# Reading a minibinder interface, swap by swap

The target is a bacterial protein of the pyridoxamine 5'-phosphate oxidase family: MKLEEVLKPGGRGVIATASKGGEVNTAVYAVPHVVDEGTVAWGMTDGRTWDNVRQNPHAAYVYFAAGEGFRGARLTLSLLRTEDSGEMLAKIRQRTAKVSPGNPEAVRHVAYFKVVETRPLV

The starting design is a 71-residue minibinder: MSEEARKLISVLKGINPSLAQEVLDEFLKLDGDPTPKQQLKVLEKVLYRRGSDDENVFNFTFYAFEQAKLQ

The predicted pose of the binder on its target:
């Protein structure tokens, strides 16, 4: 399964994260940037998702691709690193600004995840 | 209303009809067609008024505008 072929914009995604103590949170998240075959990255605002990934590297992402056929992916993720500046943040902010008229500087962080496992929705 | 604003309302109706109506009511209070920035400010205001936090407001507004562009 090639991530770039499945993780196209226009669908619906949910990221699941947890605190150090295991309190689970879910948030609606658009497709990540596919960095390479085993790495994805998201821009993040401040909030529960960001607070959780700093405490607990384990995450999961389910994506339902647009269109028919119940296409998508389930990703098992582990946090690799974060950044608060740099080229990836700038790229993500530029992409955000092309979609939304809002302030792309609300995206304050980049979180990189190893894709531990990729599974289809069915 | 502009096509952009109509598409946004259409997306919102498919997600949450009461949210769509509340946003539409705010659009109708504006003089003239809402610009994209006005559309966003209205949607943010309504979401905050309904108890959303910053992360959800950012993520949902991004999603809503993304979906509107695909129509």
């Amino acid at each position: 399964m090639k991530l770039e072929e499945v993780l196209k914009p226009g669908g619906r995604g949910v990221i699941a994260t947890a605190s150090k103590g295991g309190e689970v949170n879910t948030a609606v998240y658009a497709v990540p940037h596919v960095v390479d075959e085993g790495t994805v990255a998201w821009g993040m605002t401040d909030g529960r998702t960001w607070d959780n990934v700093r405490q607990n590297p384990h995450a999961a992402y389910v994506y339902f691709a647009a269109g028919e056929g119940f296409r998508g992916a389930r990703l098992t993720l582990s946090l690799l690193r974060t950044e608060d500046s740099g080229e990836m943040l700038a790229k993500i902010r530029q992409r955000t600004a092309k979609v939304s008229p809002g302030n792309p500087e609300a995206v304050r962080h980049v979180a990189y995840f190893k894709v531990v496992e990729t599974r289809p929705l069915v | 209303m502009s096509e952009e604003a109509r598409k946004l309302i259409s997306v919102l109706k498919g997600i949450n009809p009461s949210l769509a109506q509340e946003v539409l009511d705010e659009f109708l209070k504006l003089d003239g067609d809402p610009t994209p920035k006005q559309q966003l400010k209205v949607l943010e205001k309504v979401l905050y008024r309904r108890g959303s936090d910053d992360e959800n407001v950012f993520n949902f507004t991004f999603y809503a505008f993304e979906q509107a562009k695909l129509q």

The site spans several stretches of the target: P9 to R12, A27 to A30, T45 to T49, and T96 to V107, which includes the loop from S100 to N103. The binder lays its fourth helix across this surface, making contact from E55 to K69, while P36 and L40 on its third helix meet that loop.

Every structure and every gain or loss in binding described here is a computational prediction, untested by experiment. Each mutant is built from the best design so far, called the parent, and compared with it.

## 1. What do F58Y and Y63H do?

This pair of helix 4 swaps comes out behind in the prediction. Binder Y58 keeps the phenylalanine's contacts with target T45, T96, A106 and V107, though it brings a hydroxyl into a fairly nonpolar patch. Binder Y63 rests against target R12 and hydrogen-bonds to it, whereas the shorter histidine only grazes G11 and R12. That loss is a plausible cause, but either swap could contribute.

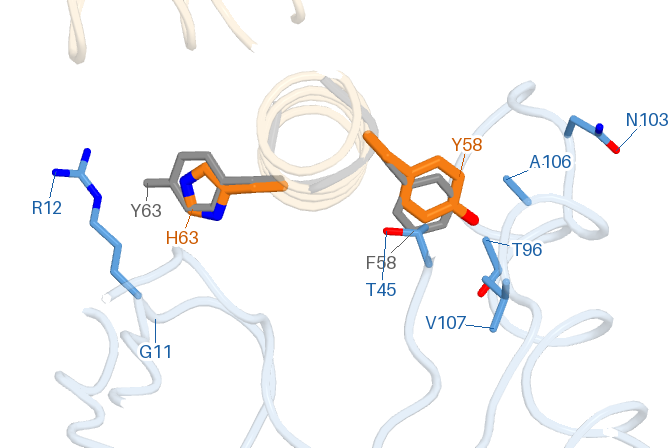
F58Y and Y63H near target R12, T45, T96 and V107, with old side chains in gray, new ones in orange and target residues in blue. Dashes in these pictures mark polar contacts in a single prediction; the text goes by what most predictions agree on, which may be fewer bonds.

## 2. How do L40F and E66K fare?

The prediction puts this mutant far behind. On helix 3, binder F40 touches target P101 and G102 as leucine does, and on helix 4, K66 still meets target V99 despite the reversed charge. Farther away, binder E55 loses its hydrogen bond to the backbone of target R48. Extra bulk or altered charge may shift the binder, but the local contacts do not explain so large a drop.

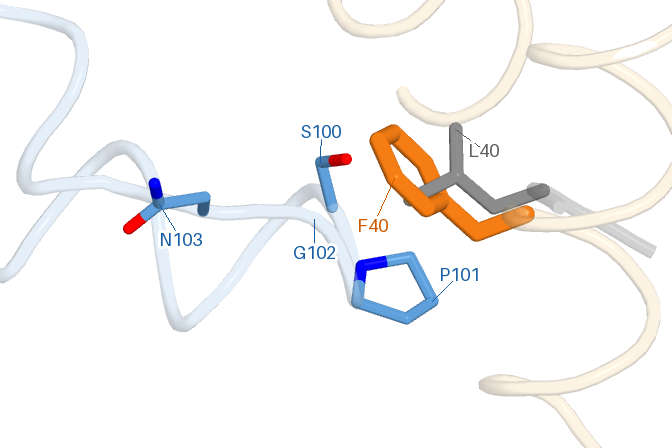
L40F beside the target loop from S100 to N103.

## 3. What happens with N59L and K69I?

The mutant lands far behind, and its position on the target cannot be predicted reliably. In the parent, binder N59 hydrogen-bonds to the backbone of target V28 and leans on Y29, while binder K69 lies against target V99. Leucine is about the size of asparagine, but its side chain cannot make that bond, which may be part of the cost.

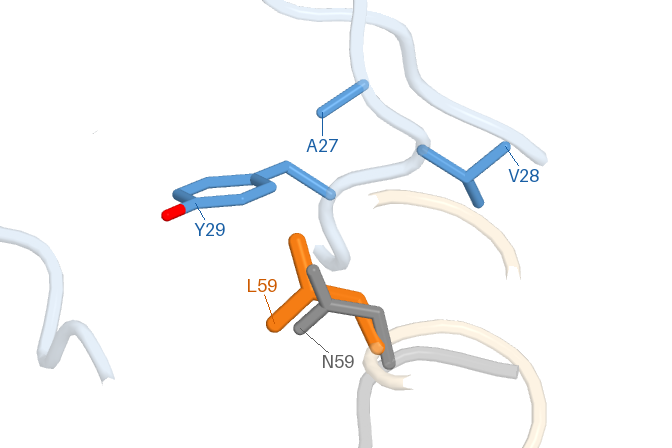
N59L laid onto the parent's pose, near target A27, V28 and Y29.

## 4. What about F58L, F65Y, K69E and L70A?

Together they come out far behind. Binder L58 keeps only target T45, giving up T96, A106 and V107, which suggests that leucine is too small to span the patch. Binder E69 just brushes target K98 and V99, and A70 loses a faint contact with target G10. Binder Y65 adds target V99 and S100 to its contact with P101, without rescuing the combination.

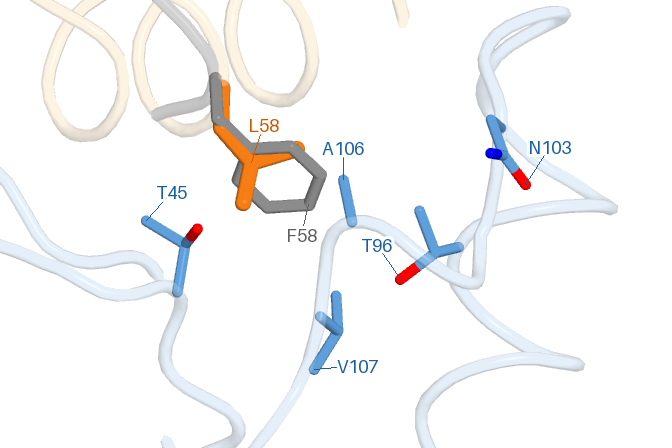
F58L with target T45, T96, A106 and V107.

## 5. Where do L40E and L70F lead?

This mutant falls behind the parent. Binder E40 keeps target G102 but loses P101, while F70, at the end of helix 4, gains packing against target P9 and G10. A carboxylate may be a poor neighbor for the proline ring, though its effect is not isolated. New contacts alone do not guarantee a better design.

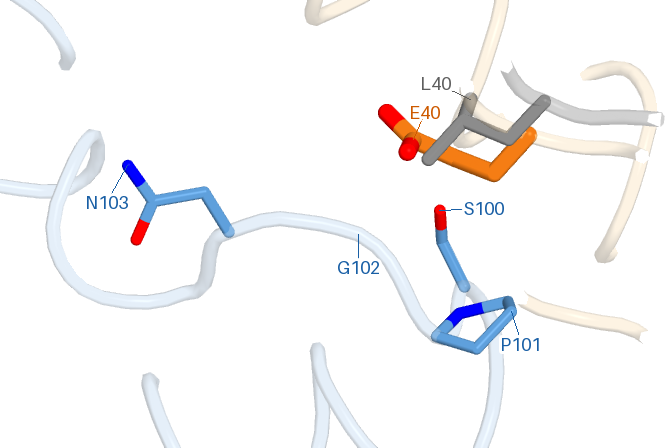
L40E next to target P101, G102 and N103.

## 6. What comes of E55V, N59W, F62A and L70P?

The result is far behind in the prediction, with no dependable placement on the target. The parent's E55 hydrogen-bonds to target Y29, T49 and the backbone of R48, its N59 bonds to target V28, and its F62 covers target A30, T96 and V99. Valine has no side-chain hydrogen bonds to offer, tryptophan needs much more room, alanine removes the ring, and proline can disrupt a helix. Any of these could matter.

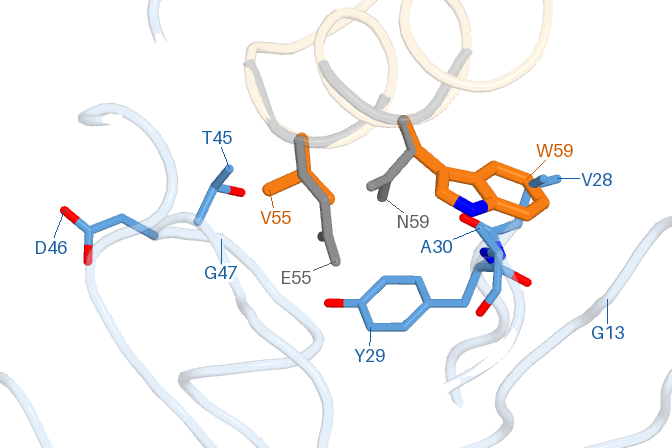
E55V and N59W overlaid on the parent's pose, with target V28, Y29, A30 and T45.

## 7. How do F65M, E66I, Q67H and K69S compare?

They finish far behind, and the modelled binding arrangement is uncertain. In the parent, this end of helix 4 bridges two parts of the site: binder F65 meets target P101, binder E66 and K69 touch target V99, and binder Q67 hydrogen-bonds to the backbone of target G10. These modest contacts may matter collectively.

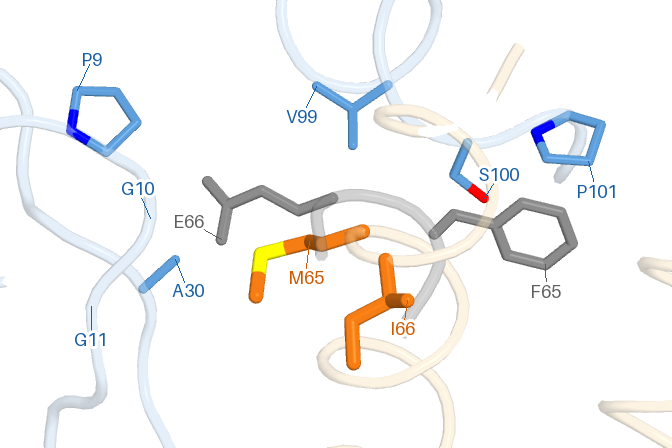
F65M and E66I placed on the parent's pose, near target G10, V99 and P101.

## 8. Do E4S and L40A change anything?

Yes, the mutant comes out ahead in the prediction and becomes the parent. Binder A40 keeps target P101 and lets go of G102, while binder F65 picks up target S100. A smaller side chain at 40 may let the target loop settle closer to helix 4. Binder position 4, on helix 1, has no lasting target contact before or after, but an indirect contribution remains possible.

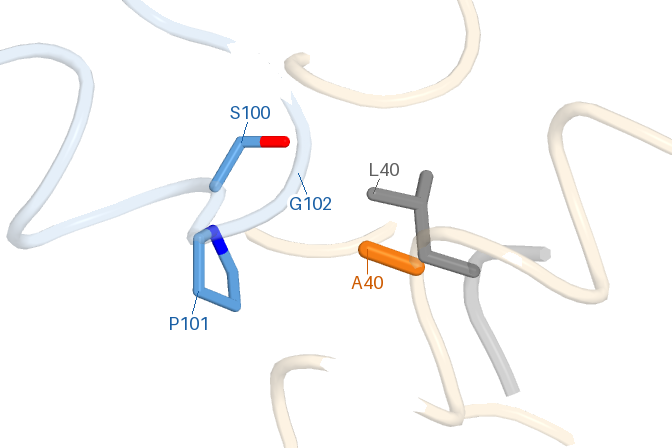
L40A beside target S100, P101 and G102.

## 9. What follows from A40L, F62V, Y63F and F65Y?

This combination trails far behind, with no trustworthy model of the complex. Valine replaces the binder ring that covers target A30, T96, V99 and S100, and Y63F removes the hydroxyl available for bonding to target R12. The other two swaps add bulk beside target P101. Lost packing and lost bonding are both reasonable suspects.

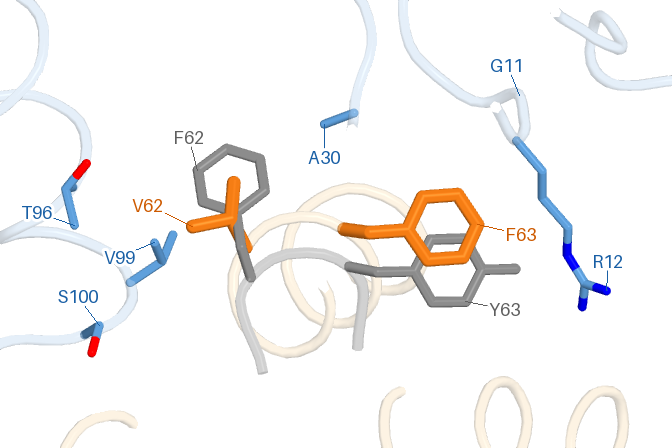
F62V and Y63F with target R12, A30, T96 and V99.

## 10. What is the effect of N16D and F62Y?

The pair moves ahead, and both swaps carry forward. Binder Y62 holds on to target A30, T96 and V99, no longer touches S100, and gains no hydrogen bond to the target. Binder position 16 sits in a loop and makes no steady target contact in either form. The patch appears to accept either aromatic ring, but the contacts do not explain the gain.

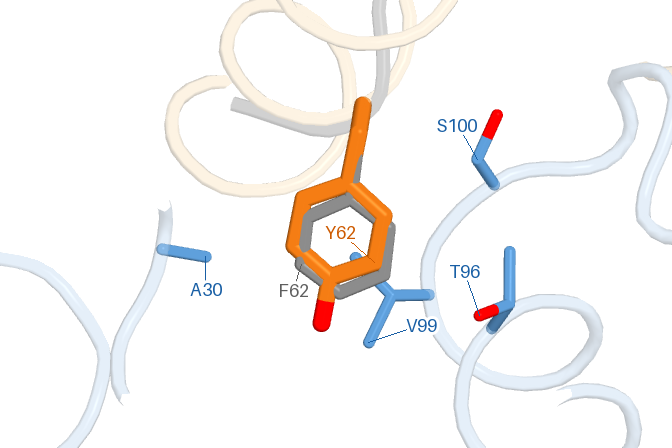
F62Y among target A30, T96, V99 and S100.

## 11. How does the design respond to D31P and Y48R?

It comes out about level, so the parent stays. Neither binder position, 31 in a loop or 48 on helix 3, engages the target steadily before or after. Elsewhere, binder K69 gains a hydrogen bond to the backbone of target K98, while binder P36 and E66 lose touch with target P101 and V99, respectively. These shifts may offset each other.

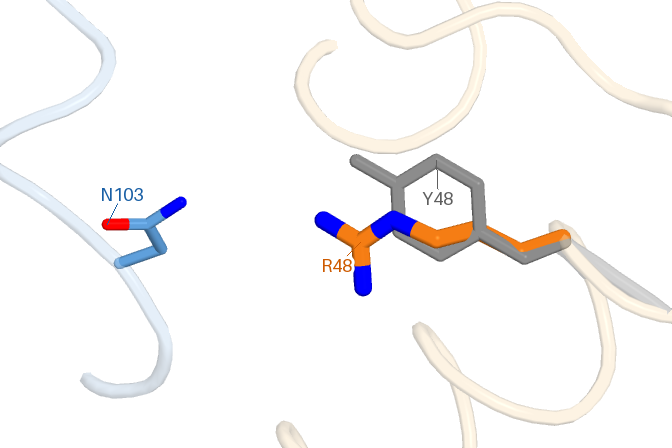
The binder's Y48R swap with target N103.

## 12. Where do L28N and V42I leave things?

The prediction is roughly a tie, and neither swap is kept. Binder positions 28 and 42, on helices 2 and 3, stay off the interface with either the old or the new side chains, which fits the lack of change.

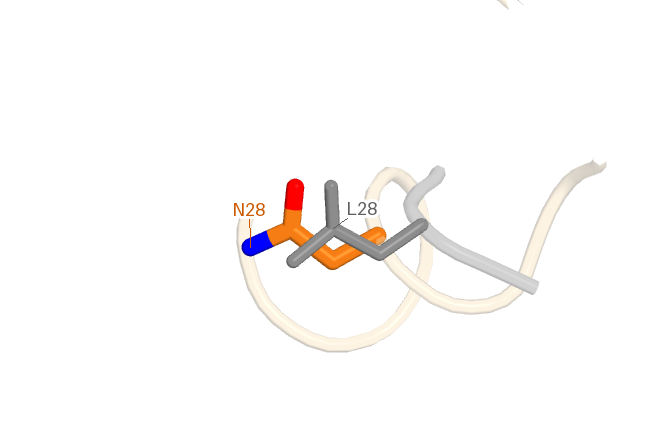
L28N on the binder, with no target residue close enough to draw.

## 13. What do E55W and K69T bring?

They put the mutant far behind and leave its placement unresolved. Tryptophan is bulky and cannot reproduce the way the binder's E55 carboxylate accepts hydrogen bonds from target Y29, T49 and the R48 backbone. Losing that network is a likely cause, although threonine at binder position 69 also has less reach toward target V99.

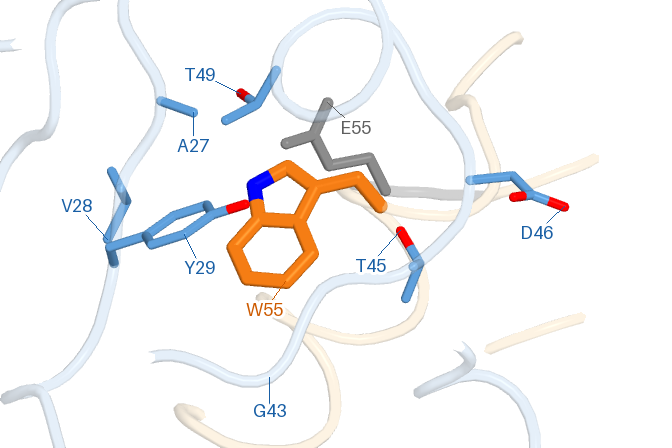
E55W near target Y29, T45, D46 and T49.

## 14. How do Y48R, S52V, D54S and V57A play out?

This mutant comes out ahead, and all four swaps pass into the new parent. They run from helix 3 through a loop into helix 4, and none of these positions holds a target contact before or after. Yet binder K37 now hydrogen-bonds to the backbone of target P101 and G102, and binder K41 settles against G102, while binder P36 and E66 lose their contacts.

The swaps may adjust how helix 3 faces the target loop. Y48R also appears in the level result of mutant 11, hinting that it is not sufficient alone.

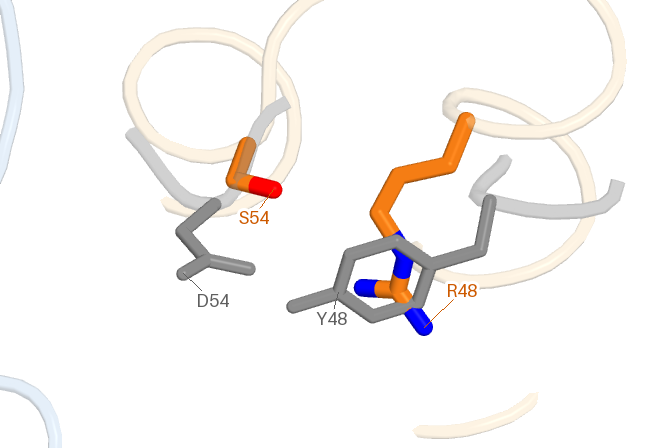
D54S and Y48R on the binder, with no target residue near enough to show.

## 15. What happens with E44W and Y62E?

The prediction places the pair far behind. Binder E62 gains a hydrogen bond to target T96 and still touches V99 and S100, but loses A30. On helix 3, W44 gives up a marginal contact with target N103, binder K37 loses its backbone bonds, and K41 leaves target G102. A new hydrogen bond may not repay the cost of replacing a ring with a charge in largely nonpolar surroundings, though E44W could share the blame.

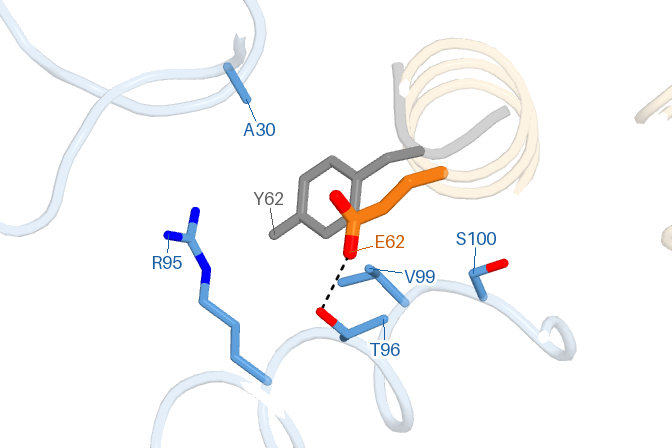
Y62E with target A30, T96, V99 and S100.

## 16. How do Y63H and K69P fare?

This mutant comes out far behind. Binder H63 still touches target R12 but loses the hydrogen bond to it and the contact with G11. Binder P69 gives up both target V99 and the bond to the K98 backbone, and may distort helix 4. Binder K37's bonds to the target loop disappear too. Both mutants with Y63H lose the R12 bond and fall behind, suggesting that tyrosine's reach matters.

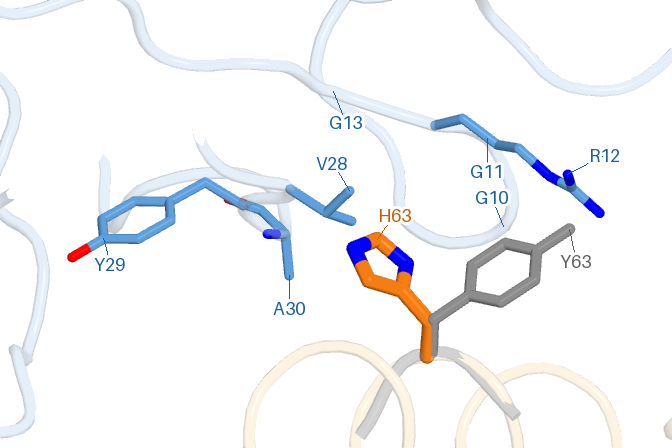
Y63H near target G11, R12 and V28.

## What does this target want from a binder?

The best design is mutant 14, which comes out far ahead of the start in the prediction. It carries E4S, N16D, L40A, Y48R, S52V, D54S, V57A and F62Y, and its interface is modelled with confidence.

Its sequence is: MSESARKLISVLKGIDPSLAQEVLDEFLKLDGDPTPKQQAKVLEKVLRRRGVDSENAFNFTYYAFEQAKLQ

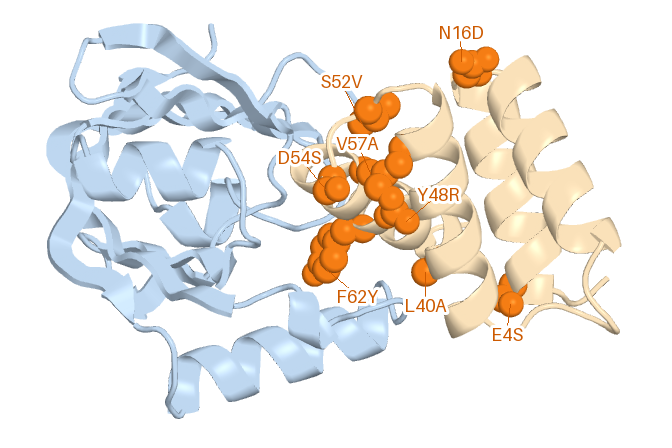
The final complex, with the target in pale blue, the binder in pale orange and side chains that differ from the start as orange spheres.

Every mutant combines swaps, so preferences at single positions are inferences. The predictions favor a helix with aromatic residues at its center: binder F58 against target T45, T96, A106 and V107, tyrosine or phenylalanine at 62 over target A30, T96 and V99, and Y63 bonding to target R12. Binder F65 extends this surface along target V99 to P101.

Around those rings, the favored side chains are polar. Binder E55 bonds to target Y29, R48 and T49, while the target's backbone offers partners at V28 for binder N56 and N59, at G10 for binder Q67, and at K98 for binder K69. On helix 3, the predictions favor a small residue at 40, with K37 and K41 reaching the target loop at P101 and G102.

They disfavor combinations that put hydrophobic residues at binder 55 or 59, remove the rings at 58 or 62, shorten Y63, replace K69, add bulk or charge at 40, or place proline in helix 4. The designs that come out ahead keep the aromatic center and its polar neighbors, and make most of their changes at the edge of the interface or away from it.